A phenylalanine on one of the target's strands is the landmark of this site, an aromatic ring among aliphatic side chains, with a stretch rich in arginine, lysine and histidine nearby. The target is the large ribosomal subunit protein uL24, and the binder is a helical miniprotein of 72 residues. Nothing here is measured at the bench: structures and binding effects all come from calculation.

The target sequence: MKKLNVKKDDTVVVISGKDKGKKGKVLSAFPAEERIVVQGANMVTRHRKPRKQGETGGRIEHEGTINASNVMLVCPKCGVATRVGHAMDGDKKVRVCKKCGKNID

The starting binder: GPEERARATLEQRLLLFEDLAEEVKDEELRRKLEAMIRMMEEVRGKSYEEIAAFKERNQNDYYALLWAAEAQ

This is the structural model for those sequences.
Amino acid sequence: MKKLNVKKDDTVVVISGKDKGKKGKVLSAFPAEERIVVQGANMVTRHRKPRKQGETGGRIEHEGTINASNVMLVCPKCGVATRVGHAMDGDKKVRVCKKCGKNID
Amino acid sequence: GPEERARATLEQRLLLFEDLAEEVKDEELRRKLEAMIRMMEEVRGKSYEEIAAFKERNQNDYYALLWAAEAQ
Repeated sequence: MKKLNVKKDDTVVVISGKDKGKKGKVLSAFPAEERIVVQGANMVTRHRKPRKQGETGGRIEHEGTINASNVMLVCPKCGVATRVGHAMDGDKKVRVCKKCGKNID
Repeated sequence: GPEERARATLEQRLLLFEDLAEEVKDEELRRKLEAMIRMMEEVRGKSYEEIAAFKERNQNDYYALLWAAEAQ
């Protein structure tokens, strides 16, 4: 069973690769592939072809995927890049910040 | 503001997917891209709240299709 420590809507920081140091919100997650989409990371540019005579084509940017192991969670409680632990809140397993110890779910 | 950005994002996604649908060789992938285009066109004239809800509901499908098309 593959589960990621980061989820859609988490804030993360990229810790390796060409986007190292960028912070952004997780826009989508693909746990089976261990890939995520992070706002502003792995930007891909495409050139649009002109649609009409005389029309100049344009450029569109979108995020590609990055490996989930290339990010750390930025804790919403203490604001620090952190590893993620787990604890029980009643019957429910929740994520906890390994820096401040607080529930981050 | 946030409404203008949401509408601009939708328009950019439409343009991108139209280009991708013309480029991809896999017929099944093209049909999926075209289906998403039709859904985006349907929501384009609706309220900001409806556009935002559409985007949220379809975010993973959007990126999955984009990833598959870029891998072509």

That phenylalanine is Phe30. The binder's third helix lays Tyr63, Ala64 and Trp67 against it, while the first helix presents acidic side chains to the target's Arg46, Arg48 and Arg51. Each step mutates the binder and is compared with the working design, the best one so far.

We begin with Glu23Asp, Glu56Asp and Tyr63Leu, and predicted affinity is far lower. The two glutamates form salt bridges with target Arg46 and Lys8, and the tyrosine lies across target Leu27, Ser28, Phe30 and Val37. Shorter acids and a missing ring could each weaken the fit, but the variant cannot be placed reliably.

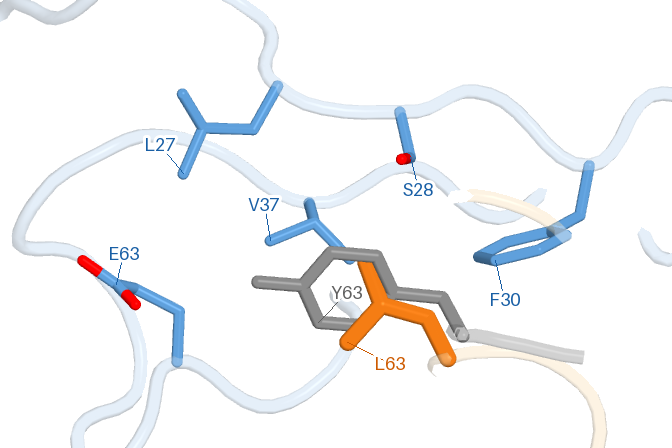
Tyr63Leu beside target Leu27, Ser28, Phe30, Val37 and Glu63, with the old side chain gray, the new one orange and target residues blue. These views use one predicted model apiece and draw its polar contacts as dashes; only those that persist from model to model count as bonds in the text.

Next come Leu16Ile, Glu18Met and Glu22Met in the first helix, together predicted to be neutral. Isoleucine keeps leucine's contacts with target Arg46, Ile60 and His62. Position 18 loses a marginal touch on target Arg51, and position 22 trades its salt bridge to that arginine for packing. Added contact with Ile60 may compensate. We keep the starting design.

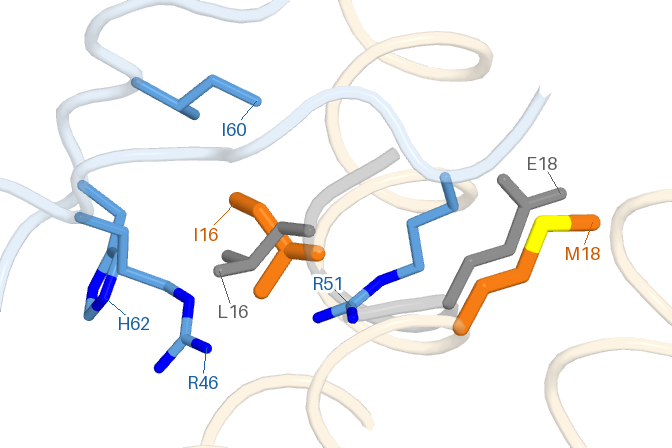
Leu16Ile and Glu18Met near target Arg46, Arg51, Ile60 and His62.

The calculation disfavors the third step, Glu18Leu, Glu56Leu and Gln59Asn. Leucine cannot reproduce the salt bridge from Glu56 to target Lys8, and asparagine shortens a side chain that rests on the same lysine. With the binding mode uncertain, we cannot say which matters.

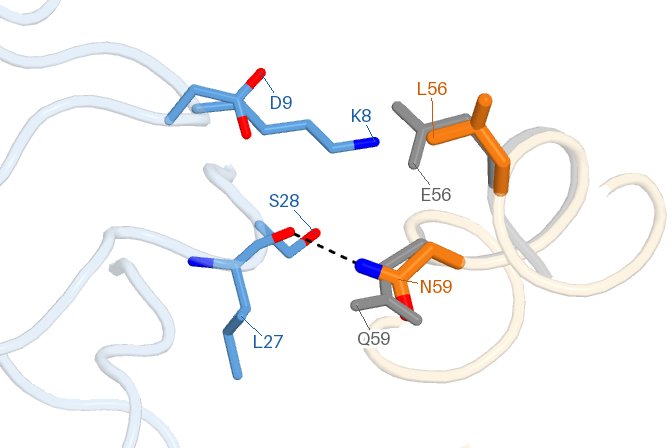
Gln59Asn and Glu56Leu with target Lys8, Asp9, Leu27 and Ser28.

Leu16Ile, Glu56Pro and Tyr63His are predicted to be strongly deleterious as a group. No dependable complex emerges. Proline removes the charge facing target Lys8 and tends to disrupt helices, so it is a reasonable suspect, though the changes at 16 and 63 are not separated from it.

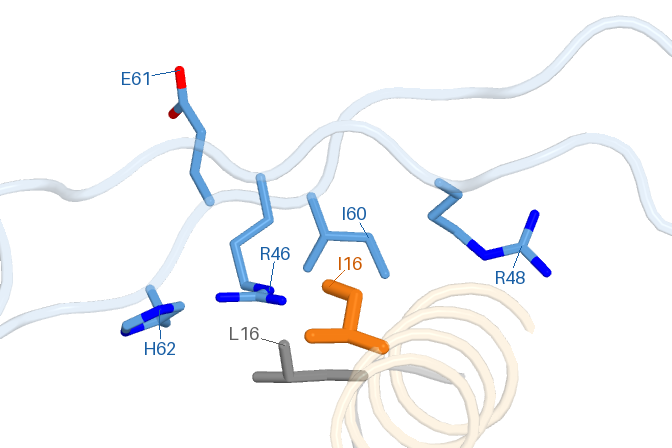
Leu16Ile, overlaid on the earlier design's pose, near target Arg46, Ile60 and His62.

Now a single mutation, Leu66Phe, which lowers predicted affinity. The leucine sits against target His62. A larger, rigid ring may not fit there, although the variant's position is too uncertain to show a clash.

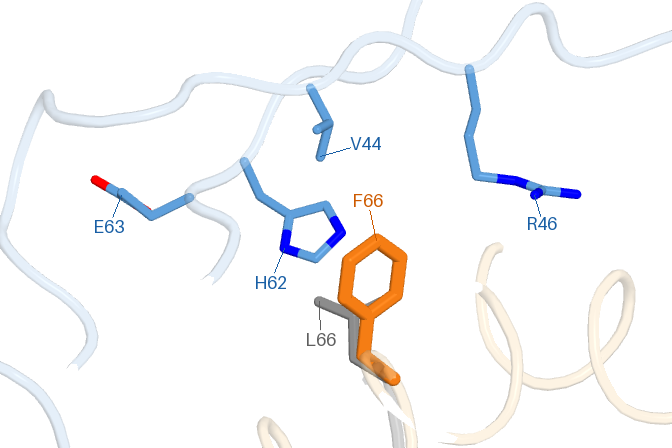
Leu66Phe beside target Val44, Arg46 and His62.

With Leu16Lys, Glu56Met and Trp67Met, predicted affinity falls sharply. The tryptophan spans target Phe30, Glu33, Arg35 and Thr65, a broad surface for a slender methionine to cover. Lysine puts positive charge near target Arg46, and position 56 loses its acid. All are plausible costs, with no trustworthy structure to distinguish them.

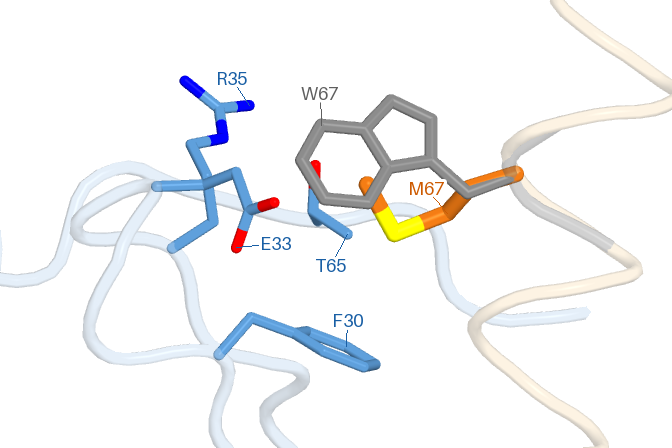
Trp67Met, overlaid on the earlier design's pose, with target Phe30, Glu33, Arg35 and Thr65.

The combination of Glu18Asn, Glu56Trp and Gln59Arg is disfavored. Asn18 makes no lasting contact, and Trp56 leans on target Asp9 instead of pairing with Lys8. Arg59 brings its own positive charge up to that lysine and loses the backbone hydrogen bond to target Ser28. Attraction has apparently given way to repulsion.

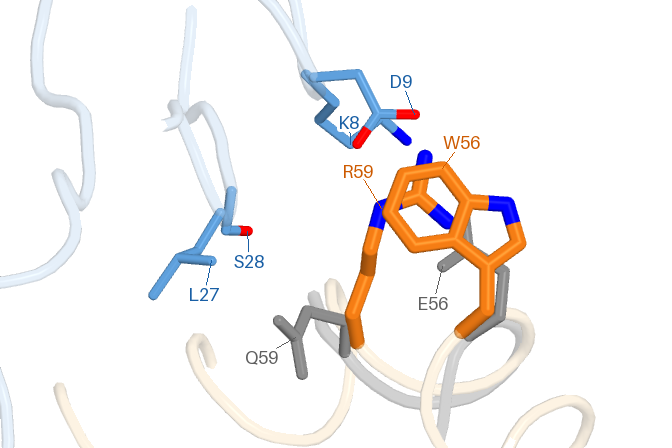
Gln59Arg and Glu56Trp near target Lys8, Asp9 and Ser28.

For Glu56Asp, Gln59Leu and Glu70Gln, predicted affinity is lower. Asp56 retains a backbone hydrogen bond to target Lys8 but not the salt bridge. Leu59 touches target Leu27 and gives up the bond to Ser28. Gln70 still hydrogen-bonds to target His62 but has no charge to offer Arg46. These polar losses probably add up.

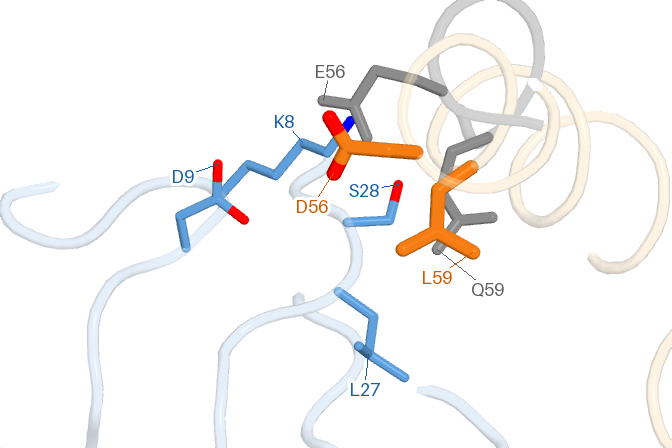
Gln59Leu and Glu56Asp with target Lys8, Leu27 and Ser28.

Ala64Leu, Trp67His and Glu70Gln, all in the third helix, are predicted to be deleterious. The first adds bulk against target Phe30, the second shrinks the ring beside it, and the third neutralizes a partner of target Arg46. Where the variant would sit is unresolved, so these remain possible explanations.

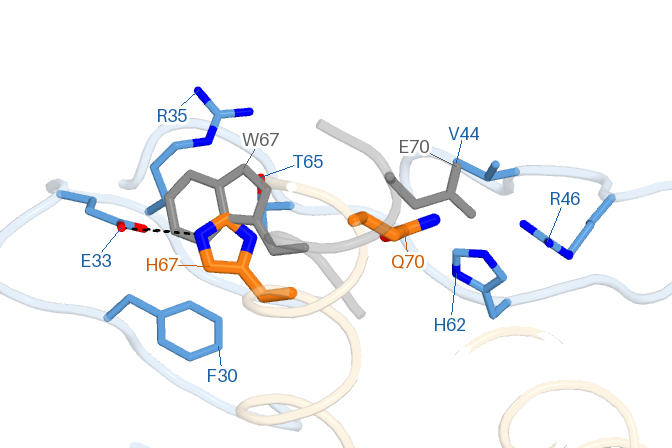
Trp67His and Glu70Gln near target Phe30, Arg35, Arg46 and His62.

Step ten brings Glu22Asn, Glu56Ile and Glu70Arg, and the calculation disfavors it. These glutamates pair with target Arg51, Lys8 and Arg46, respectively. Removing them and adding an arginine should suit a basic surface poorly, though the model settles on no clear arrangement.

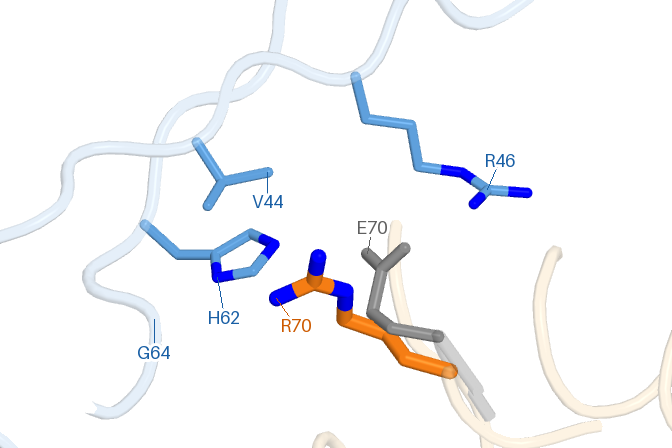
Glu70Arg beside target Val44, Arg46 and His62.

Gln12Asn, Asn60Gln and Tyr63His raise predicted affinity. Position 12 only grazes target Ile60, before and after. The longer Gln60 exchanges a hydrogen bond to target Ser28 for one to the backbone of Ala29, and reaches Phe30. His63 keeps the tyrosine's packing while moving its hydrogen bond from target Glu63 to Ser28. A closer fit along this strand may outweigh the loss of binder Glu70's salt bridge to target Arg46. Evidently histidine can be accommodated at 63, despite step four. All three mutations enter the working design.

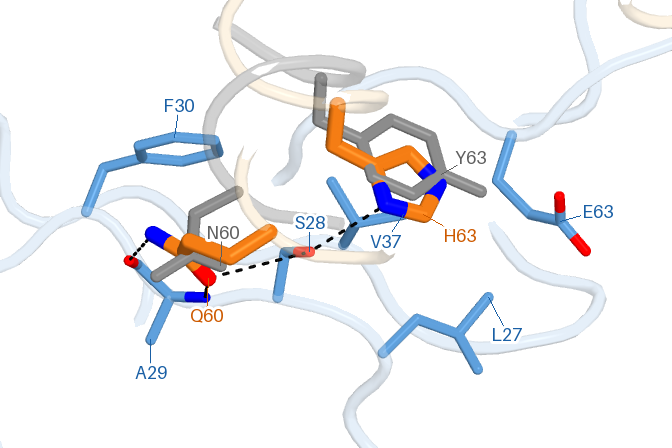
Tyr63His and Asn60Gln with target Ser28, Ala29, Phe30 and Glu63.

On this new background, Glu70Gln alone is predicted to be deleterious. Both side chains hydrogen-bond to target His62, so the contacts do not explain the difference. Longer-range attraction between the acid and the basic surface may contribute.

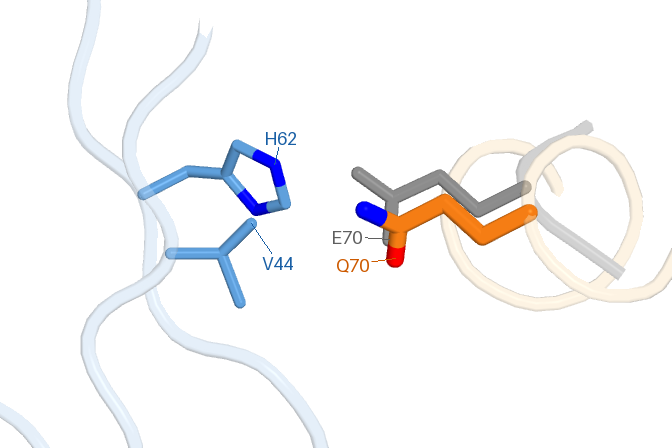
Glu70Gln near target Val44 and His62.

Leu15Phe gives lower predicted affinity. The ring keeps leucine's contact with target Arg48 and adds Ile60. Extra contact is therefore no guarantee of a gain, and the bulk may be awkward here.

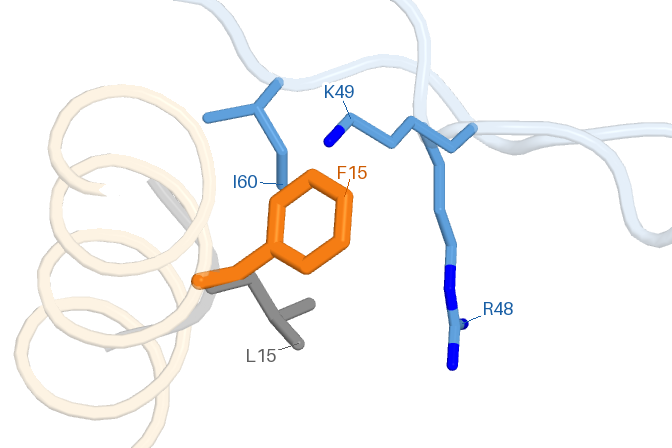
Leu15Phe beside target Arg48 and Ile60.

Glu18Gln leaves predicted affinity about the same. In the working design, Glu18 now forms a salt bridge with target Arg51. Glutamine substitutes hydrogen bonds to the same residue, apparently an even trade, and we do not carry it forward.

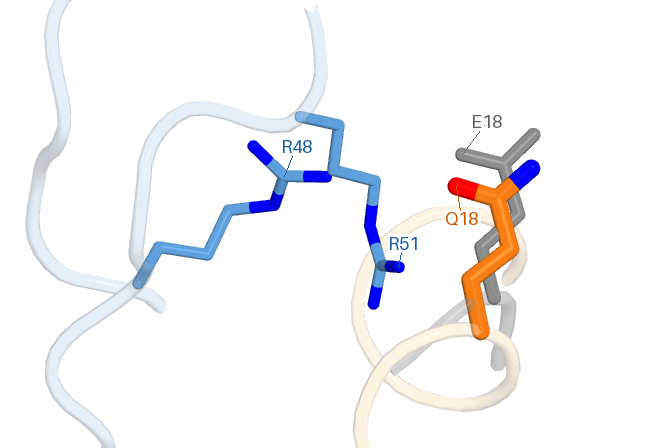
Glu18Gln with target Arg48 and Arg51.

The calculation disfavors Gln59Glu. The glutamine touches target Leu27 and makes a backbone hydrogen bond to Ser28. Glutamate loses both and rests against target Lys8 without forming a salt bridge. Binder His63 also loses its bond to Ser28, and a new salt bridge from binder Glu18 to target Arg48 does not seem to compensate.

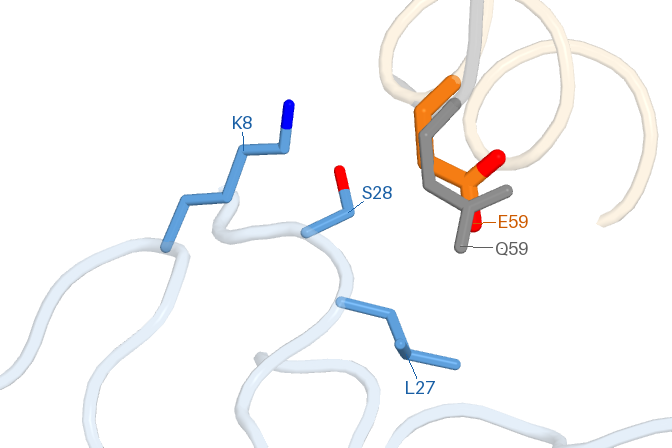
Gln59Glu near target Lys8, Leu27 and Ser28.

Taken together, Leu15Ala, Glu18Gln and Asp19Gln are predicted to be beneficial. Alanine still touches target Arg48, and Gln18 makes a backbone hydrogen bond to Arg51. Position 19 gives up salt bridges to both arginines and instead hydrogen-bonds to the backbone of target His47 and Lys49. Binder Glu70 also regains its salt bridge to target Arg46. Since Glu18Gln alone is neutral, the gain probably involves 15 or 19, perhaps because backbone bonds fix the helix more precisely than flexible arginines do. This becomes the working design.

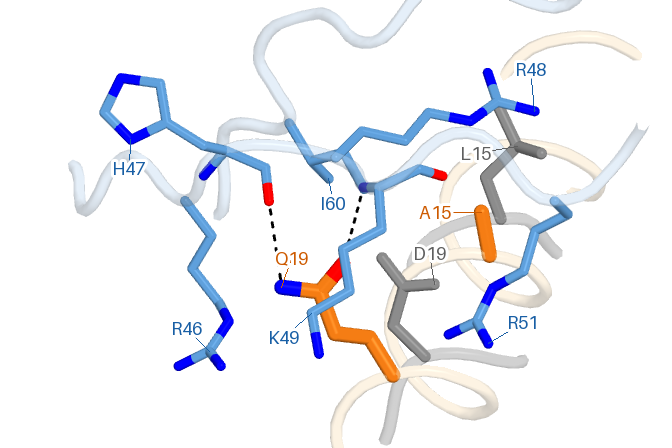
Asp19Gln and Leu15Ala with target His47, Arg48, Lys49 and Arg51.

Predicted affinity is much lower with Glu23Pro, Gln59Met and Ala64Val. Proline removes a salt bridge to target Arg46 and may distort the first helix. Methionine takes away the amide near target Ser28, and valine could crowd Phe30. The modelled complex is too uncertain to apportion the loss.

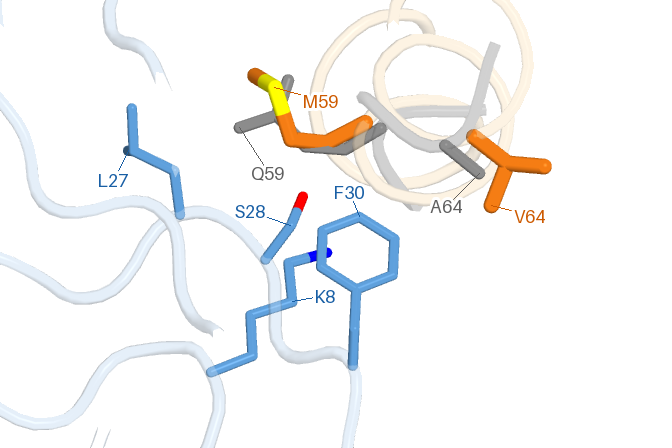
Gln59Met and Ala64Val near target Lys8, Ser28 and Phe30.

Gln59Asn, on its own, is favored by the calculation. In place of the bond to target Ser28, the shorter amide hydrogen-bonds to the backbone of Leu27 and lies against Lys8. Binder Gln60 takes over from His63 in bonding to Ser28, though it leaves target Phe30, and binder Leu16 slips off target Arg46. The shorter reach seems to suit this strand. The same mutation belongs to the losing set in step three, so its companions or its background probably matter there. We keep it.

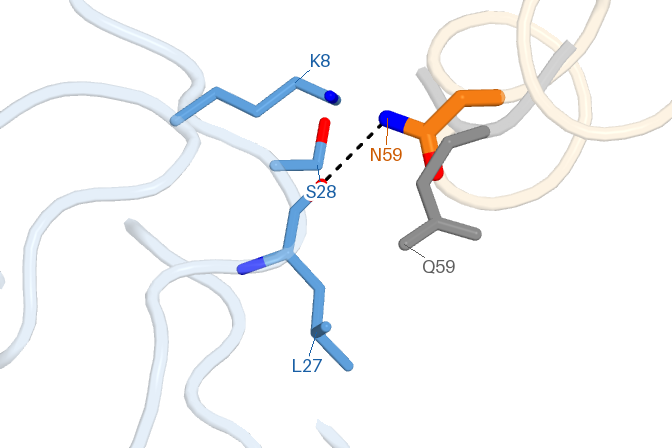
Gln59Asn with target Lys8, Leu27 and Ser28.

That gives the best design overall, carrying Gln12Asn, Leu15Ala, Glu18Gln, Asp19Gln, Gln59Asn, Asn60Gln and Tyr63His. Its interface is modelled with confidence, and its predicted affinity is far higher than at the start.

The final binder: GPEERARATLENRLALFQQLAEEVKDEELRRKLEAMIRMMEEVRGKSYEEIAAFKERNNQDYHALLWAAEAQ

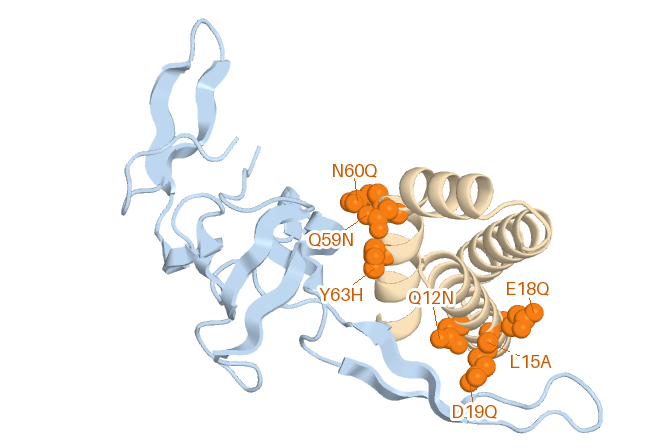
The final complex, with the target pale blue, the binder pale orange and side chains that differ from the start as orange spheres.

So what does this target want? Around its Phe30, the predictions favor a binder with histidine at 63, a small alanine at 64 and a broad tryptophan at 67, although these positions are only varied in groups. Along the target strand from Leu27 to Ala29, they favor neutral amides that reach the backbone: asparagine at 59 and glutamine at 60. In the first helix, glutamine at 19 plays a similar role, accompanied by alanine at 15. Leucines at 16 and 66 cover target His62.

The favored design also keeps glutamates at 22, 23, 56 and 70, facing target Lys49, Arg51, Arg46 and Lys8. The evidence is most direct at 70; every replacement at 56 loses, but always alongside other mutations. Negative charge is not needed everywhere, since 18 and 19 do without it and glutamate at 59 is disfavored. The predictions argue against phenylalanine at 15 or 66 and, less directly, against helical prolines and positive charges aimed at this already basic surface.